# A helical minibinder against a DUF503 domain-containing protein

An arginine ends the chain of this target, a DUF503 domain-containing protein from Gemmatimonadota, and marks one edge of the binding site. From there the site runs across a β-sheet, where valines and alanines lie beside acidic residues, to a helix bearing a histidine. The binder, an 84-residue miniprotein, lays two helices over this surface.

Target sequence: MVVLVSELQLHFPEAQSLKQKRQILSSVKDRLHQRFHLSVAEVDHQDLWKRSTLALAMVSNDGRHADEVMSKAIHFVEQDLRLHVLSVDMEER

Starting binder: SKRDEKIMSILLRVLKANIEAAKELGLEVVIGYDKRTGNYYPVIEYVNHSVPDTEENRRKRQQVAESIKQLLEAINIIAKKMAQ

All structures and outcomes here are computed rather than measured, with changes in binding reflecting how a structure prediction rates each variant's interface. Each step makes its substitutions in the best design so far and is compared with it.

## Step 1. Positions 6 and 11

K to I at position 6 and L to N at position 11, both in the binder's first helix, are strongly disfavored by the calculation. K6 forms salt bridges with the target's D89 and E91, while L11 rests on the target's V3 and V5. The pair removes a complementary charge and puts a polar amide against a nonpolar patch. Either could be costly, but the variant has no reliable pose to examine.

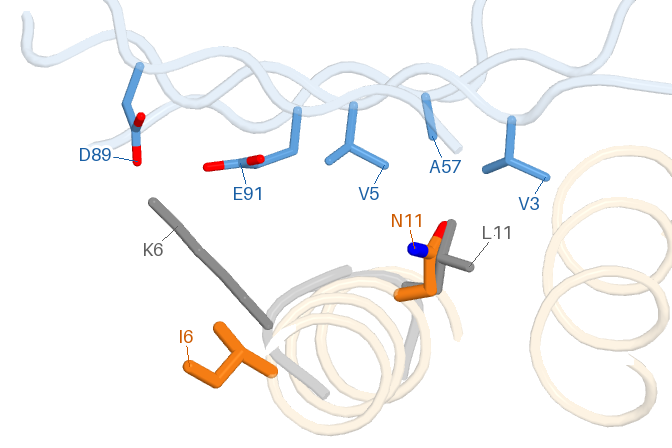
K to I at position 6 and L to N at position 11, overlaid on the earlier pose near the target's V3, V5, D89 and E91, with old side chains gray, new ones orange and target residues blue. These views use one predicted model apiece and draw its polar contacts as dashes; the discussion ignores those that don't recur across predictions.

## Step 2. Position 14

V to M at position 14, in the first helix, is predicted to be harmless, though no improvement. Valine touches the target's A41, whereas methionine spreads over S39 to A41 and A55 to A57. Meanwhile the binder's L11 loses the target's V3, which may offset the wider reach. Valine stays.

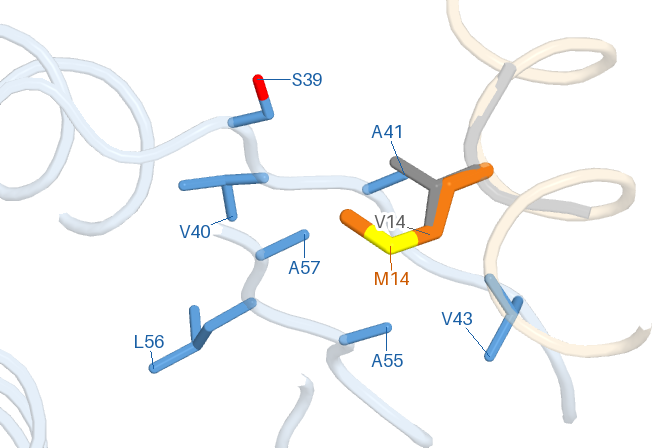
V to M at position 14, with the target's S39 to A41 and A55 to A57.

## Step 3. Positions 63 and 70

With Q to R at position 63 and Q to E at position 70, both in the second helix, computed binding falls sharply. Q63 lies against the target's H33. Q70 hydrogen-bonds to the target's S39 and to the backbone of H37 and V59. Glutamate lacks the amide's hydrogen-bond donor and is costly to bury, a plausible cause, although the arginine may contribute and the variant's placement is uncertain.

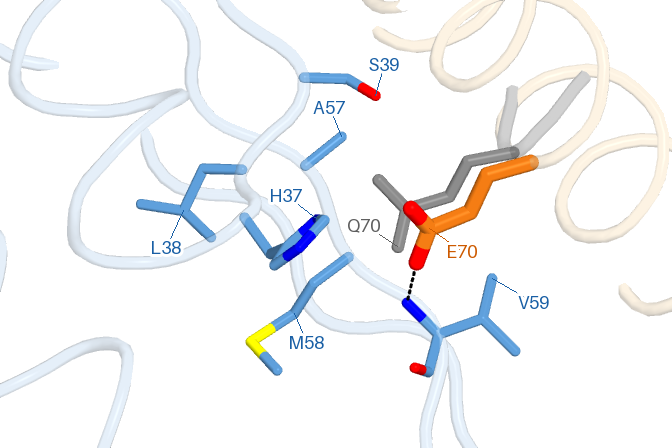
Q to E at position 70, with the target's H37, S39, M58 and V59.

## Step 4. Position 4

D to Y at position 4, near the start of the first helix, is predicted to be very harmful. Aspartate makes a salt bridge with the target's terminal R93. Tyrosine still touches that arginine but cannot pair with its charge, and the binder's I78 and K81 lose their contact with it. The acid probably helps organize this end of the interface.

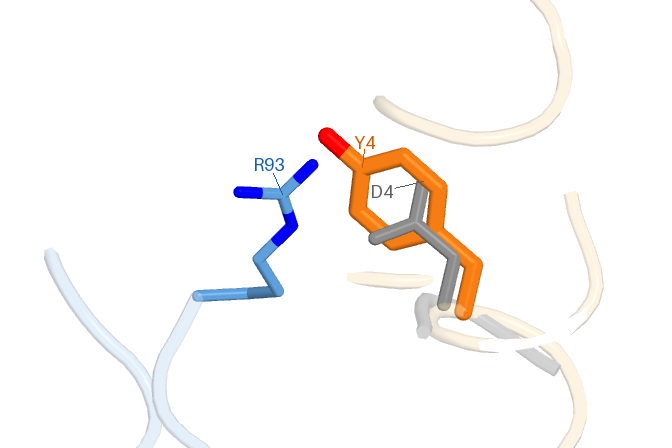
D to Y at position 4, beside the target's R93.

## Step 5. Position 40

Y to F at position 40, in the binder's second strand, leaves computed binding about the same. Neither ring makes lasting contact with the target, so the hydroxyl appears to matter little to recognition. Tyrosine is retained.

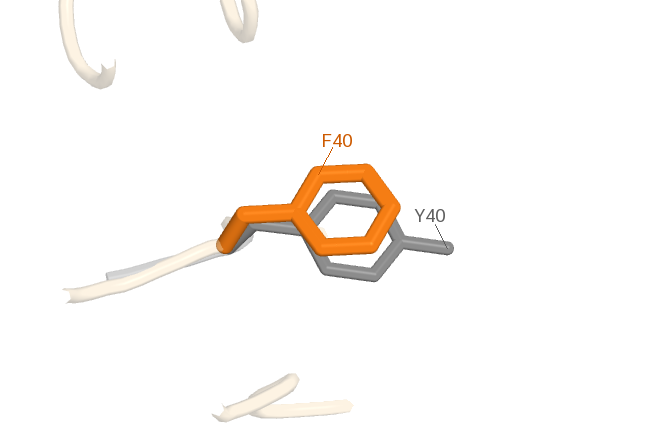
Y to F at position 40, with no target residue near enough to show.

## Step 6. Position 59

R to E at position 59, in the second helix, is predicted to be harmless. The reversal breaks a salt bridge with the target's D30, and glutamate finds no steady partner. The bridge seems dispensable, perhaps because water competes well for charges at an interface's rim. With nothing gained, arginine remains.

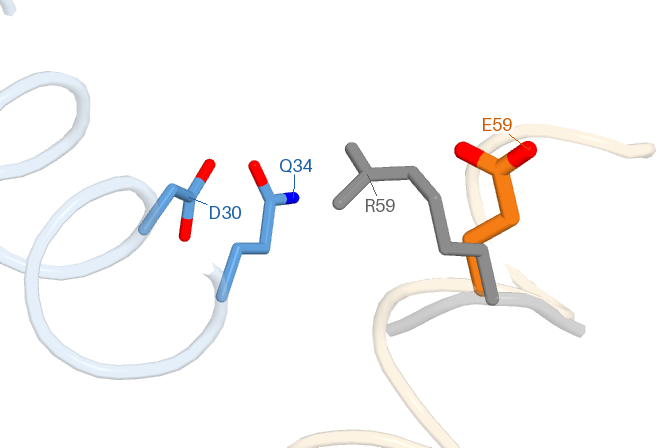
R to E at position 59, near the target's D30 and Q34.

## Step 7. Position 63

Computed binding goes up with Q to M at position 63, in the second helix. Glutamine leans on the target's H33 alone, while methionine lies against both H33 and D30. A flexible, nonpolar side chain may cover this face of the target's helix at less cost in shed water. M63 is carried forward.

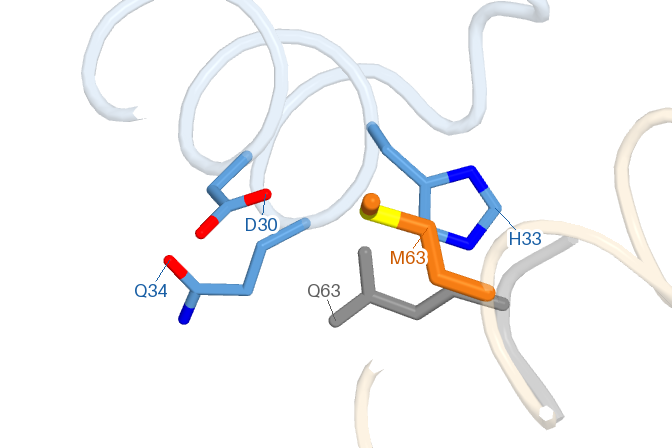
Q to M at position 63, against the target's D30 and H33.

## Step 8. Position 70

Q to S at position 70 is disfavored by the calculation. Serine only grazes the target's S39 and V59, giving up glutamine's hydrogen bonds and its packing against the target's M58. Polarity alone seems insufficient, since the side chain must also reach its partners.

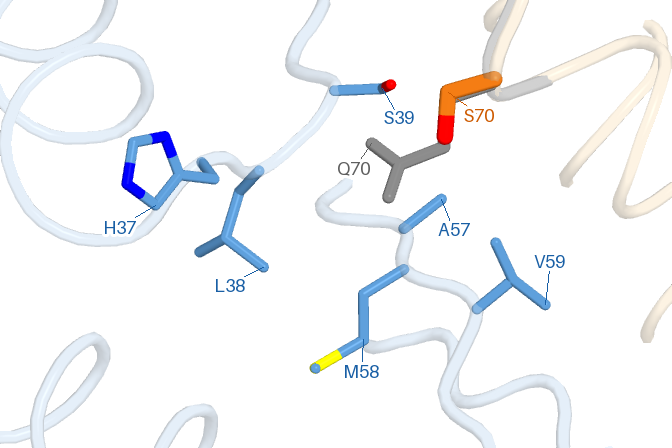
Q to S at position 70, with the target's H37, S39, M58 and V59.

## Step 9. Position 7

I to L at position 7, in the first helix, is predicted to be harmful. Both isomers contact the target's V5, E91 and R93, but leucine misses E92. Since size and hydrophobicity hardly change, the position of the branch probably matters to the fit.

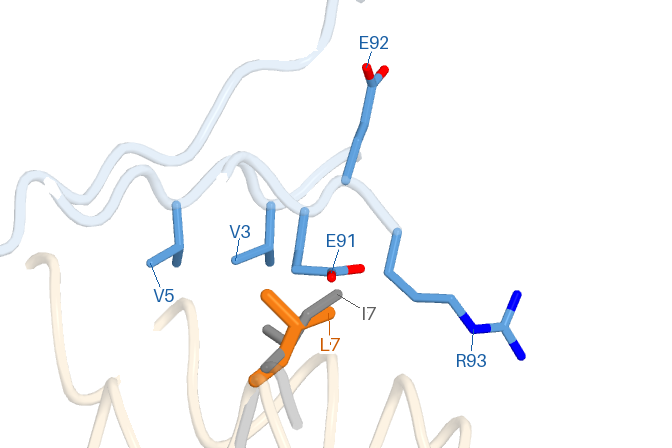
I to L at position 7, among the target's V5, E91, E92 and R93.

## Step 10. Positions 21 and 66

A to E at position 21, in the first helix, and E to D at position 66, in the second, are together favored by the calculation. Alanine has no steady contact, whereas E21 reaches the target's K29 to form a salt bridge. The shorter D66 still rests on the target's H33 but loses glutamate's hydrogen bond to it. The new bridge is an attractive explanation, yet neither substitution is tested alone. Both are kept.

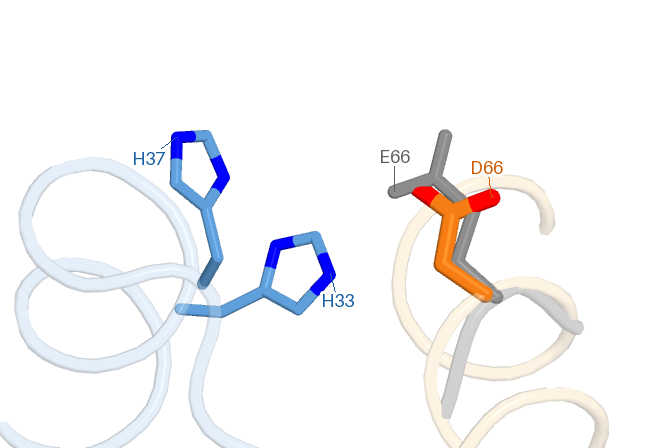
E to D at position 66, near the target's H33 and H37.

## Step 11. Position 14

V to M at position 14, now in a binder carrying M63, E21 and D66, barely moves computed binding. Valine here touches the target's V40 and A41. Methionine again extends to S39 and A55 to A57, and again the binder's L11 loses the target's V3. More contact need not mean a better interface, and valine stays.

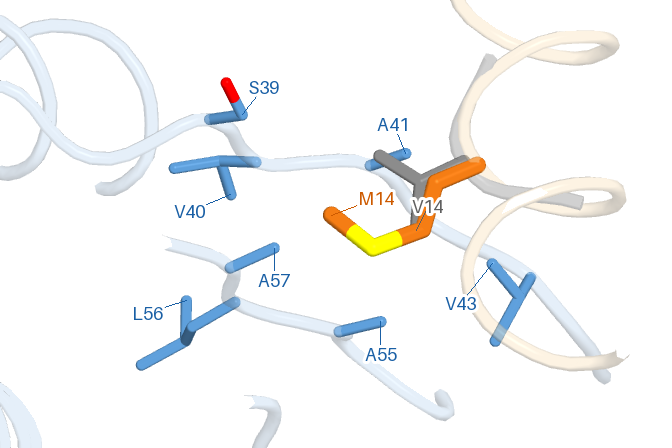
V to M at position 14, over the target's S39 to A41 and A55 to A57.

## Step 12. Positions 63 and 70

M to Q at position 63 with Q to E at position 70 is predicted to be very harmful. Restoring Q63 gives up the contact with the target's D30, undoing step 7. E70 keeps a hydrogen bond to the backbone of the target's V59 but loses those to H37 and S39. The binder's E21, D66 and S67 also lose interactions. Glutamate at 70 is shared with step 3, which makes it suspect without isolating its effect.

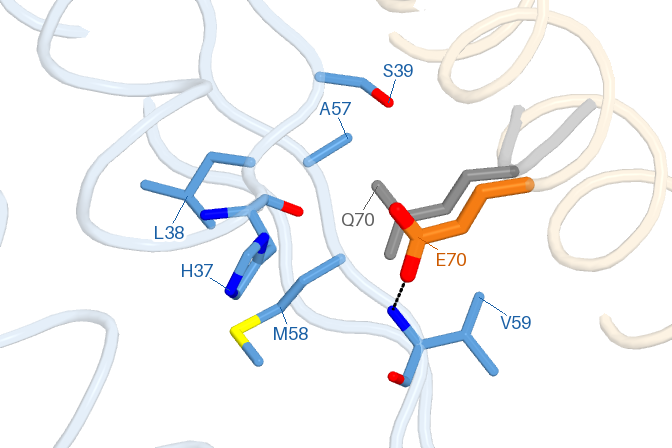
Q to E at position 70, beside the target's H37, S39 and V59.

## Step 13. Position 71

Computed binding goes down with L to V at position 71, in the second helix. Leucine sits against the target's S39, while valine merely brushes S39 and A57, and the binder's V14 loses the target's V40. The shorter side chain likely leaves the middle of the interface underfilled.

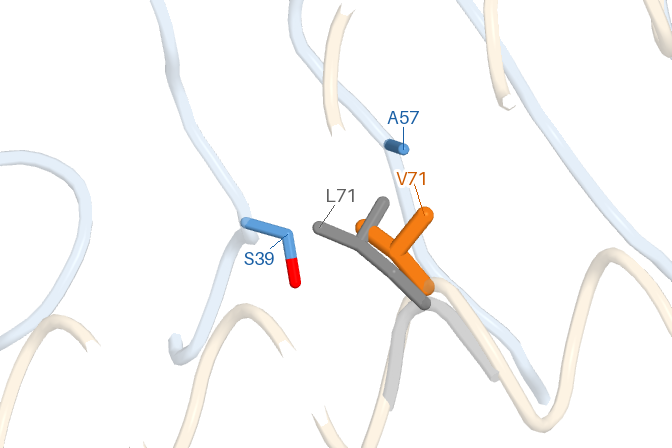
L to V at position 71, above the target's S39 and A57.

## Step 14. Position 11

L to F at position 11 is strongly disfavored by the calculation. The ring keeps leucine's contacts with the target's V3 and V5 and adds A57. However, the binder's I7 loses the target's V5 and R93, and the binder's V14 loses V40. The extra bulk appears to prop neighboring side chains away from the sheet.

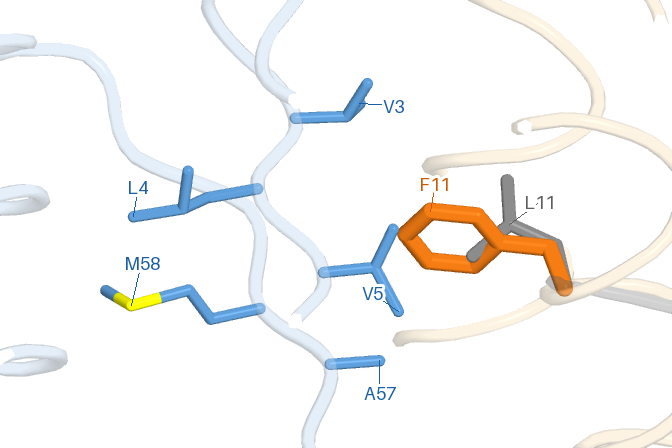
L to F at position 11, on the target's V3, V5 and A57.

## Step 15. Position 35

K to E at position 35, in a binder loop, is predicted to be helpful. Neither residue has a steady partner on the target, so contacts do not explain the gain. An effect on overall charge or on the binder's own fold is possible. E35 joins the best design so far.

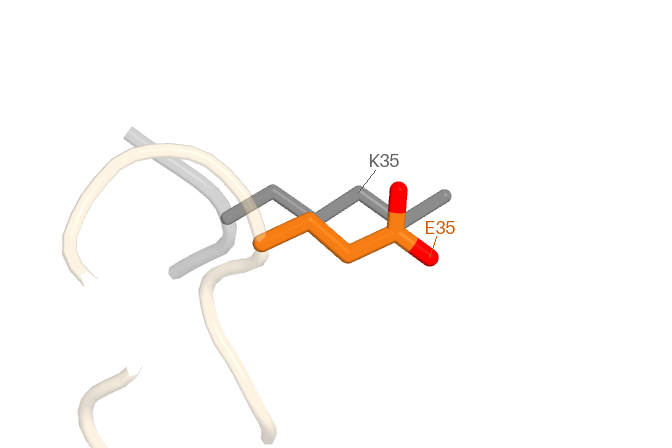
K to E at position 35, with no target residue within drawing range.

## Step 16. Positions 70 and 81

Q to M at position 70 and K to N at position 81, both in the second helix, lower computed binding. Methionine keeps contact with the target's M58 but makes none of glutamine's hydrogen bonds, and the binder's E73 and I77 lose the target's V59. Asparagine removes lysine's like charge from beside the target's R93, along with most of the packing there. Lost bonds at 70 would agree with step 8, though position 81 may share the cost.

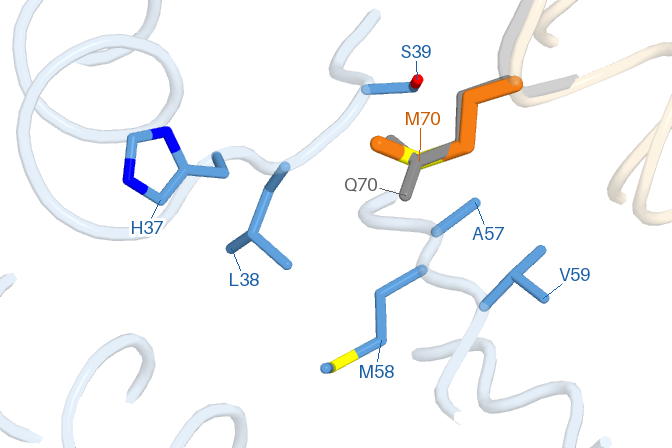
Q to M at position 70, with the target's H37, S39, M58 and V59.

## Step 17. Position 71

L to R at position 71 is predicted to be severely harmful. Arginine replaces leucine's packing on the target's S39 with a hydrogen bond and reaches A57. Nearby, the binder's Q70 loses its bond to the target's H37, while the binder's D66 and S67 lose packing contacts. One new bond probably cannot repay burying a long, charged side chain. Taken with step 13, this suggests a space suited to leucine's size and nonpolar character.

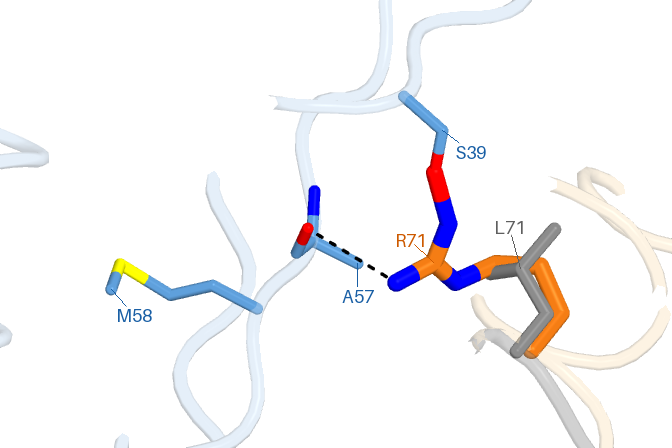
L to R at position 71, near the target's S39, A57 and M58.

## Step 18. Position 4

D to W at position 4 is disfavored by the calculation. Like tyrosine, tryptophan touches the target's R93 without replacing the salt bridge. The binder's K81 loses contact with R93, and the binder's R3 loses a hydrogen bond to the backbone of the target's E92. Both results suggest that an aromatic face is a poor exchange for the negative charge.

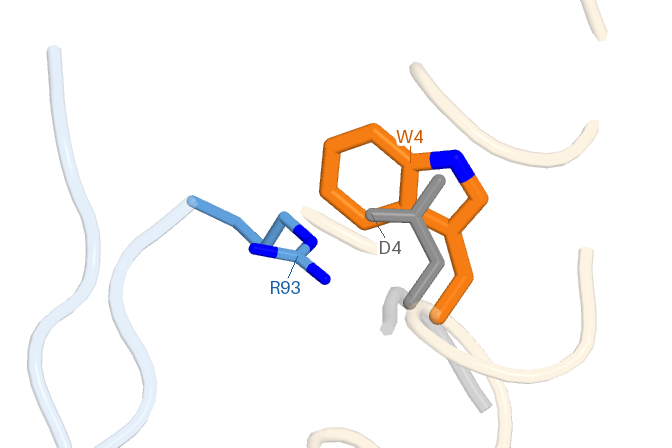
D to W at position 4, against the target's R93.

## Step 19. Position 73

E to R at position 73, in the second helix, is predicted to be harmless but brings no gain. Glutamate rests on the target's V59, which arginine hardly reaches, and the binder's I77 also loses that contact. This position seems to tolerate either charge. Glutamate stays.

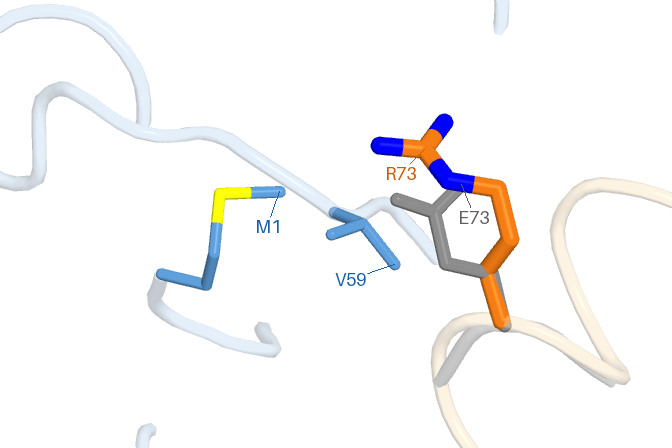
E to R at position 73, near the target's M1 and V59.

## What the target wants

The best design overall is that of step 15, with Q to M at position 63, A to E at position 21, E to D at position 66 and K to E at position 35. Its interface is confidently modelled, and its predicted binding is far better than that of the start.

Final binder: SKRDEKIMSILLRVLKANIEEAKELGLEVVIGYDERTGNYYPVIEYVNHSVPDTEENRRKRQMVADSIKQLLEAINIIAKKMAQ

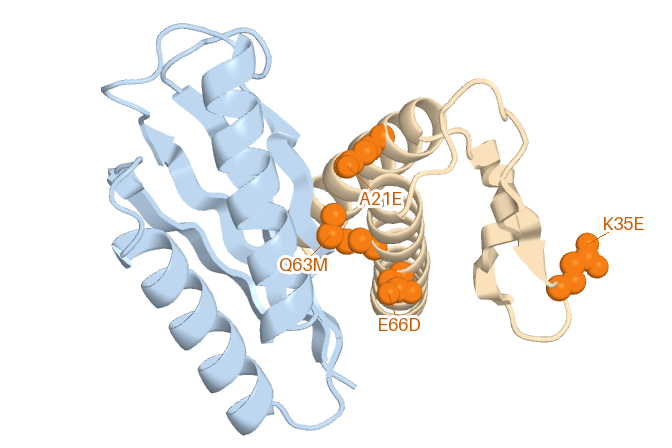
The final complex, with the target pale blue, the binder pale orange and the side chains that differ from the start as orange spheres.

The predictions favor closely fitted aliphatic side chains over the target's sheet: the binder's I7 on the target's V5, L11 on V3 and V5, and L71 on S39. Changes of branching, size or charge at these positions are disfavored, whereas position 14 accepts valine or methionine. Two polar residues of the binder also appear to carry the interface: Q70, bonding to the target's S39 and the backbone of H37 and V59, and D4, pairing with the target's R93.

Along the target's helix, the predictions favor methionine at binder position 63, against D30 and H33, and the combination of the binder's E21, facing the target's K29, with D66 on H33. Glutamate at binder position 35 is favored for reasons the contacts leave open. The binder's K6 suits the target's acidic D89 and E91, although it is never varied alone, and binder positions 40, 59 and 73 tolerate the substitutions tried.

The changes to avoid, on these predictions, are aromatic rings at positions 4 and 11, a shorter or charged side chain at 71, and any replacement that gives up the hydrogen bonds of glutamine at 70.